A nanobody against an ABM domain

The target was an ABM domain-containing protein from Alphaproteobacteria. Its site combined a helical surface with an adjoining strand and loops, mixing hydrophobic side chains with acidic and basic ones.

Target sequence: MEASNVVRFRVKAGHEDEFIRLHEDARTEEWPGLRSAYLVRTGERTFCFVGEWDSMEALASGRPAMIAELDRFRGILEDLGGGLGVTDPVSGEIVLRLRSRAGQDMRAMA

Starting nanobody: QVQLVESGGGLVQPGRSLRLSCAASGYTISRAFTAWYRQAPGKQRELVASINGDGSTYYADSVKGRFTISRDNGKNTVYLQMNSLKPEDTAVYYCNVPGKDYWGQGTQVTVSS

Modelled complex:
Amino acid sequence: MEASNVVRFRVKAGHEDEFIRLHEDARTEEWPGLRSAYLVRTGERTFCFVGEWDSMEALASGRPAMIAELDRFRGILEDLGGGLGVTDPVSGEIVLRLRSRAGQDMRAMA
Amino acid sequence: QVQLVESGGGLVQPGRSLRLSCAASGYTISRAFTAWYRQAPGKQRELVASINGDGSTYYADSVKGRFTISRDNGKNTVYLQMNSLKPEDTAVYYCNVPGKDYWGQGTQVTVSS
């Protein structure tokens, strides 16, 4: 069963472009079982990483690499408060894939 | 906040057994994916074993047949039973769950004669 992980961040003022570049420089295409990943801007200094994985085991196998990358940039993150530290991670199995219009073919002469 | 405490490591001779414990608080492990990792000196941390919410398990090839992961919901604890220990199993062992993106202190396992 496929899996997803989501991590919320708040970046220190002035480090937003650096944060984006550090994610861009991470060689995530080399992470086995990662199906897709994106970095979403959710506010001026807030972002959300979203990854999709082949399985929970693939996600688990990738966690050392993910945490090692995080360790490289914890210094430009703000504490989120409430005992969270600098990240707010969640993950789990994808239990339902909702319908979308993705992959709909368009015929030129139709 | 999720808290995971690893314990049960030690110094043992080759061929002996140890049972590691991962005691959870602030998190209910009864249907949770939980995994054991290890890091030998100079090596990257690697996945050793995992147990899914439905009880299905995974083992790295290097430990398959010797290690067993299990869950005790009454104690909110995940175990790693390590049999037929080898010097190559020497490492710090860590447990982790998907909602935790930092490592704890771990528990040292040293297999030496």

Numbering runs sequentially along each chain, without an antibody numbering scheme. All structures and binding effects here were computed, and would need experiments to confirm them.

At the start, the nanobody's framework residues Y37, L47 and W103 covered target A60, S61, P64 and I67. CDR2 met target E57, while CDR3 reached target R63, R74 and the strand. Each mutant was compared with the template, meaning the best design so far. Replacements always refer to the nanobody.

The predicted consequence of Y58W, P98E, K100F and Y102H was stronger binding, and this mutant became the template. In CDR3, P98 had offered a backbone hydrogen bond to target R63, whereas E98 bonded to target S91 on the strand. H102 hydrogen-bonded to target R74, which tyrosine had only grazed. W58 still lay against target E57, and F100 made little contact. The new polar bonds plausibly helped, though no replacement was isolated.

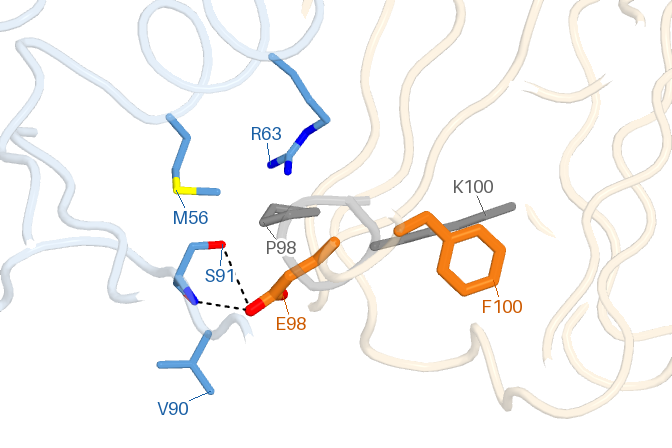
P98E and K100F near target R63, V90 and S91, with old side chains gray, new ones orange and target residues blue. These views use one predicted model apiece and draw its polar contacts as dashes; only those that persist from model to model count as bonds in the text.

Next, F33H, S50K, D101S and H102G were examined, and predicted binding was greatly diminished. No reliable pose emerged, so explanations are tentative. D101 had formed a salt bridge with target R74 and a hydrogen bond with target T87. Serine lacks its charge, and glycine cannot replace the H102 side chain against that same arginine.

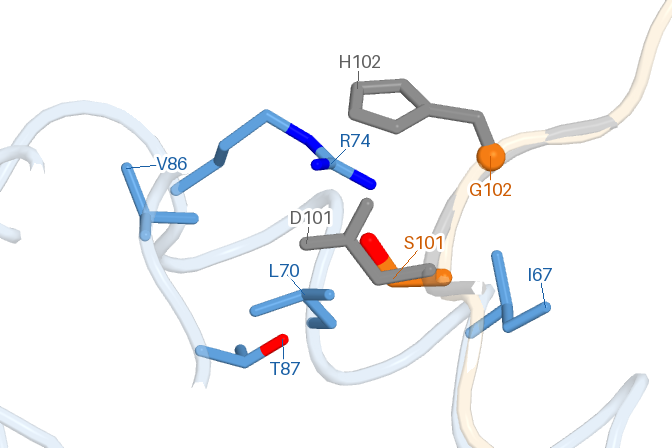
D101S and H102G near target L70, R74 and T87, laid onto the template's pose.

With W58E, N96D and D101L, the modelled complex seemed far more loosely bound, and the pose shifted. D96 gained a salt bridge to target R63, but E58 put negative charge beside target E57. L101 found hydrophobic neighbors while surrendering the salt bridge to target R74 and the bond to target T87. Repulsion and lost polar contacts probably outweighed the gains.

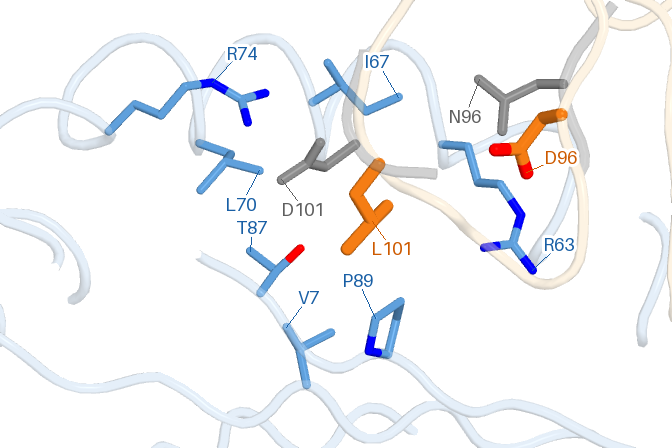
D101L and N96D near target R63, I67, R74 and T87.

Introduced into the template, S50Y and G53V produced a predicted gain in binding and were kept. In CDR2, the small S50 had scarcely reached target E57. Y50 spread across target M56, E57 and A60 and hydrogen-bonded to the E57 backbone. Since V53 made no lasting contact, the ring's coverage of the helix is the likelier explanation.

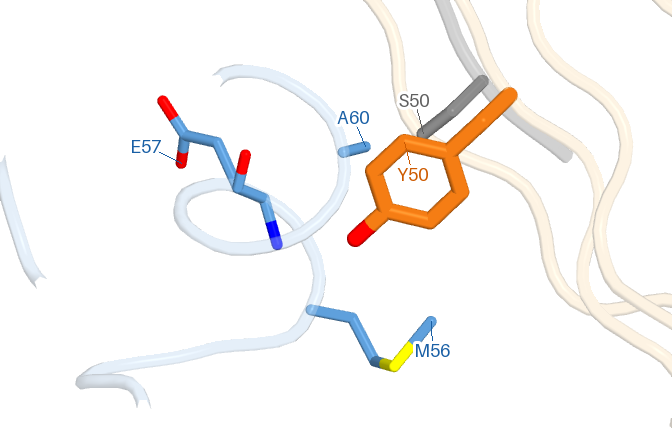
S50Y beside target M56, E57 and A60.

R31E, Y50I, F100M and D101Y weakened predicted binding. I50 lost the contact with target M56 and the bond to target E57. Y101 added hydrophobic contacts but dropped the bond to target T87, and the nanobody's H102 let go of target R74. Contacts at positions 31 and 100 were unchanged, pointing to the other two replacements.

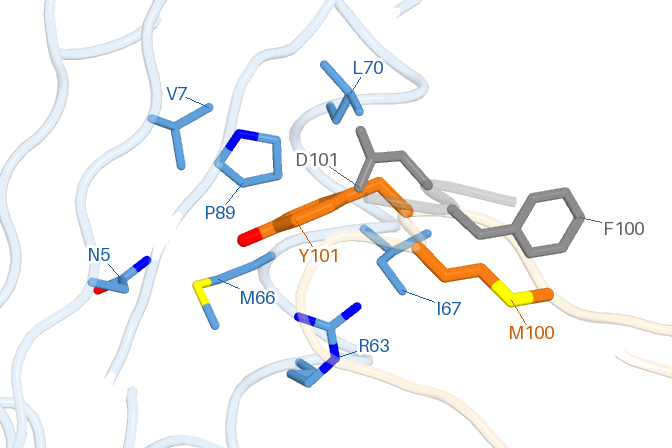
D101Y and F100M near target R63, I67, L70 and P89.

F33L, in CDR1, was examined alone. It enhanced predicted binding and was carried forward. Phenylalanine had rested against target M56, L59, A60 and R63, whereas leucine only brushed M56 and A60. Framework R45 regained a contact with target P64. Perhaps the smaller side chain let the nanobody settle better, but the contacts do not establish why.

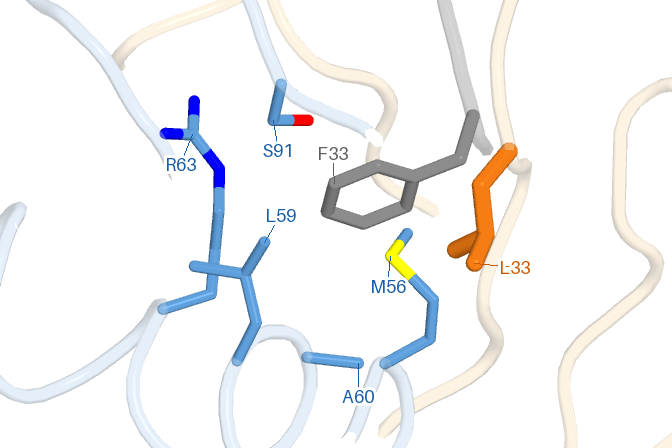
F33L near target M56, L59, A60 and R63.

With Y27Q, the modelled complex seemed more loosely bound. This CDR1 tyrosine had made no lasting target contact, and glutamine merely skimmed target G83 and L84. The contacts leave the loss unexplained.

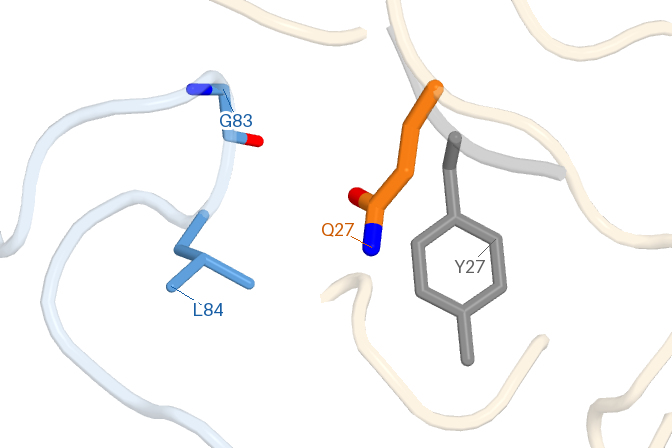
Y27Q near target G83 and L84, with the old nanobody laid onto the new pose.

Introduced together, Y27Q, T28N and G99F produced a gain in predicted binding, giving a new template. Positions 27 and 28 had no steady target contact, and F99, like glycine, only grazed target P89. Neighboring E98 gained a backbone bond to target R63 but lost packing against target S91. Because Y27Q alone had hurt, the benefit presumably needed T28N, G99F or both, perhaps through loop shape.

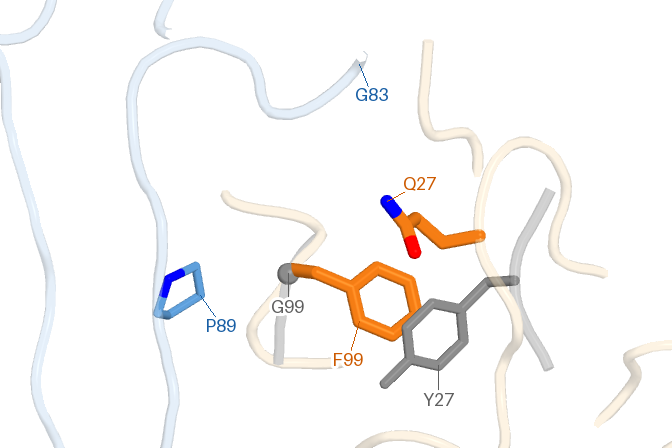
G99F and Y27Q with target G83 and P89.

The consequence of Y50E, F100W and D101W was much weaker predicted binding, with no dependable pose. Glutamate would replace the ring on the helix with a negative charge near target E57. W101 could not preserve the salt bridge to target R74, and two tryptophans might have crowded CDR3.

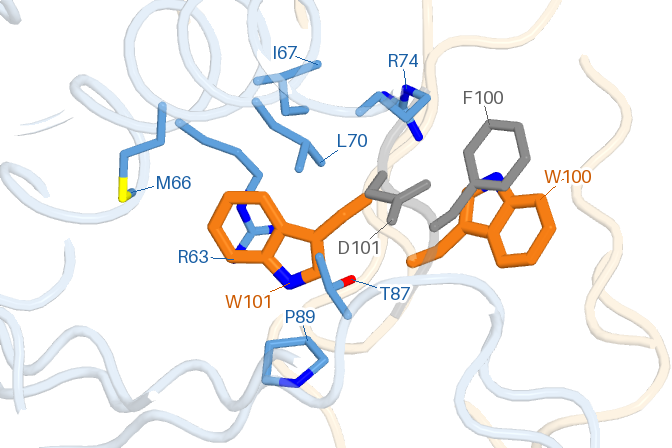
D101W and F100W near target R63, L70, R74 and T87.

When W58Y was examined, predicted binding was essentially unaffected, and the template kept W58. Both rings lay against target E57 and hydrogen-bonded to it, although the nanobody's L33 lost touch with target M56. Either aromatic donor seemed adequate, suggesting that the earlier Y58W had contributed little.

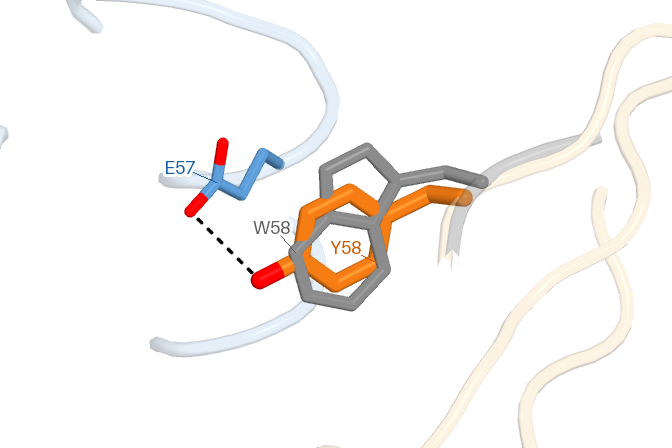
W58Y beside target E57.

With Q27E, Y50R, W58E and E98M, the complex was predicted to be far more loosely bound, and no trustworthy pose was found. Both CDR2 rings around target E57 were gone, one exchanged for a potentially repulsive acid. Methionine also lacked the carboxylate that E98 had offered target S91. Any of these could have contributed.

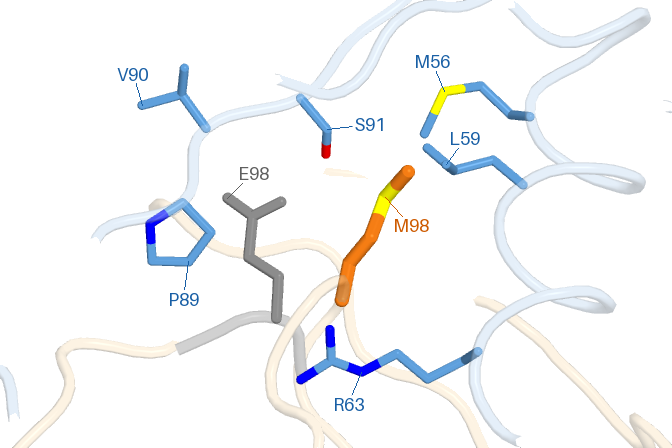
E98M near target R63, V90 and S91, laid onto the template's pose.

Introduced into the template, Y50H, E98F and D101H produced a large loss in predicted binding. H50 hardly reached the helix. F98 lay against target M56, L59, A60 and R63, abandoning the strand and its bonds to target S91. H101 kept a bond to target T87 but lost the salt bridge to target R74. Extra packing apparently could not compensate.

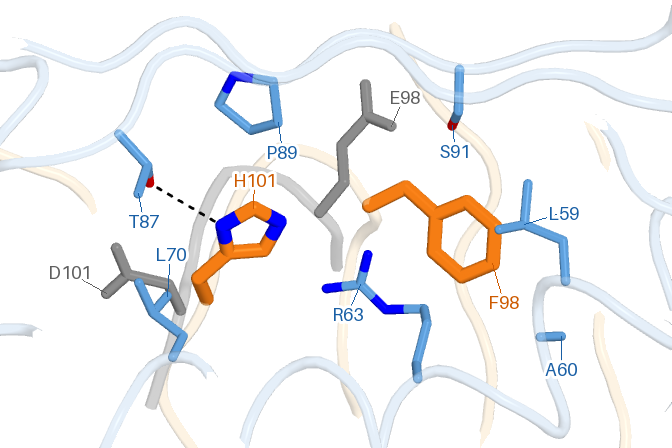
D101H and E98F near target R63, L70, T87 and S91.

Y50S, W58Y, F100K and H102Y greatly weakened predicted binding. Serine left the patch at target M56, E57 and A60 mostly uncovered, and Y102 lost the bond to target R74. K100 kept its backbone bond to target R63, while the nanobody's D54 came near the like-charged target E93. W58Y had been neutral alone, so the other reversions were likelier causes.

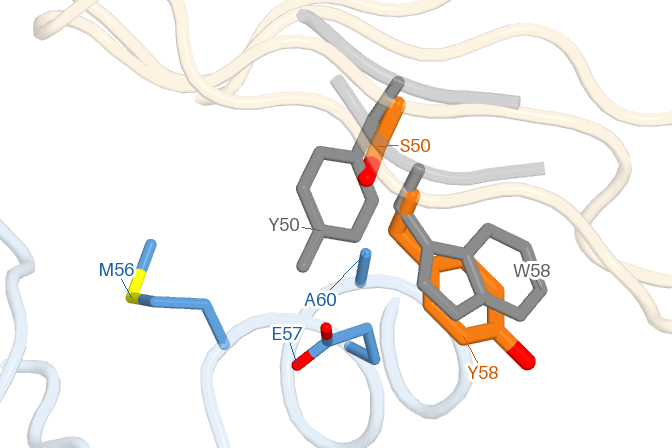
Y50S and W58Y beside target M56, E57 and A60.

L33F, W58P, N96R and V97T were examined together, and predicted binding fell sharply. F33 added contact with target A60, but P58 lost hold of target E57. Positions 96, 97 and 98 all lost their hydrogen bonds to target R63. An arginine at 96 would bring like charge toward that residue, which may have disturbed the loop.

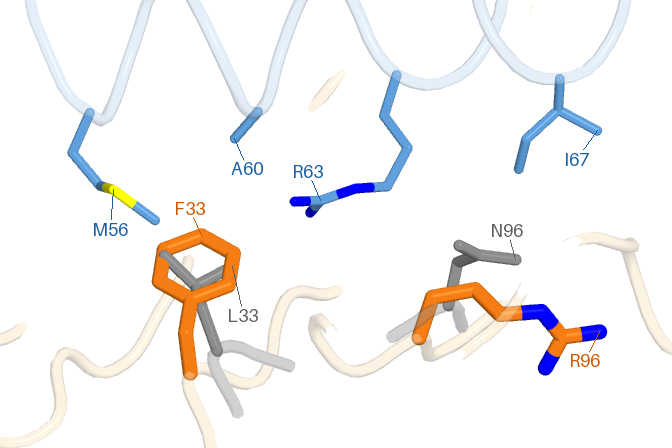
L33F and N96R near target M56, A60 and R63.

With N52Q, F99I and H102Y, the modelled complex seemed more loosely bound. Q52 gained contacts with target M56 and E93, and I99 still only brushed target P89. Y102 touched target R74 without histidine's hydrogen bond, and framework Y37 lost packing against target A60. Those losses may have outweighed the additions.

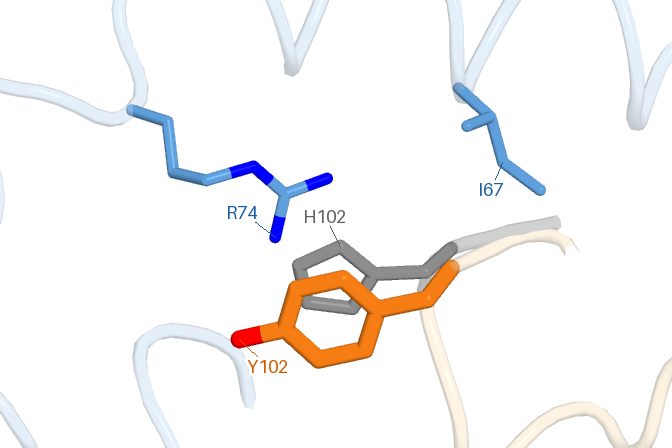
H102Y near target I67 and R74.

Y50F, E98S and F100Y produced a loss in predicted binding. F50 covered the same helix residues as tyrosine, and Y100 retained the backbone bond to target R63. The short S98, however, lost glutamate's bonds to target R63 and S91, making it the likeliest cause.

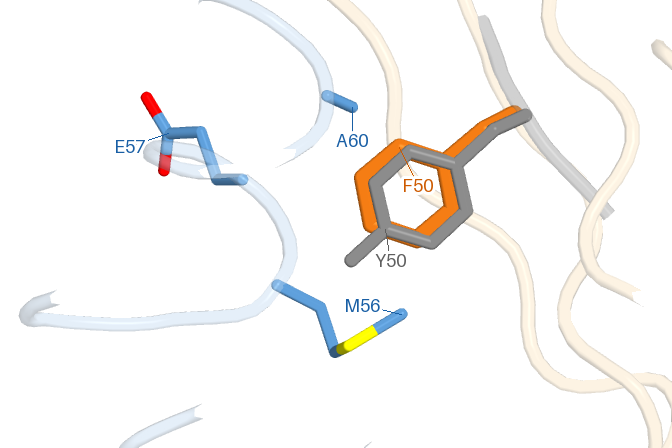
Y50F beside target M56, E57 and A60.

The best design combined Y27Q, T28N, F33L, S50Y, G53V, Y58W, P98E, G99F, K100F and Y102H. It was predicted to bind far better than the start, with a confidently modelled interface.

Final nanobody: QVQLVESGGGLVQPGRSLRLSCAASGQNISRALTAWYRQAPGKQRELVAYINVDGSTWYADSVKGRFTISRDNGKNTVYLQMNSLKPEDTAVYYCNVEFFDHWGQGTQVTVSS

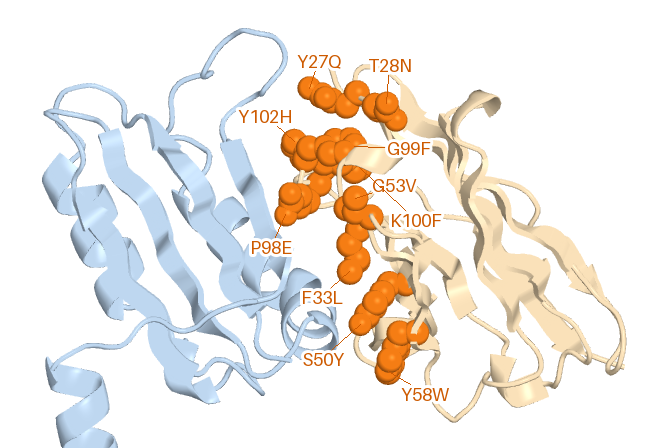
The final complex, with the target pale blue, the nanobody pale orange and the replaced side chains as orange spheres.

Against the target's helical surface, the predictions favored a large aromatic at nanobody position 50, tryptophan or tyrosine at 58, and leucine over phenylalanine at 33. Framework Y37, L47 and W103 also carried the interface, though they were never varied. In CDR3, the favored chemistry was polar: N96 and the backbone of 97, 98 and 100 holding target R63, E98 reaching target S91, D101 pairing with target R74 and T87, and H102 also bonding to that arginine.

The predictions disfavored acids near target E57, small side chains at nanobody position 50, and giving up the carboxylate at 98 or 101, even for more hydrophobic contact. Most of these preferences came from combined replacements, so they remain inferences about individual positions.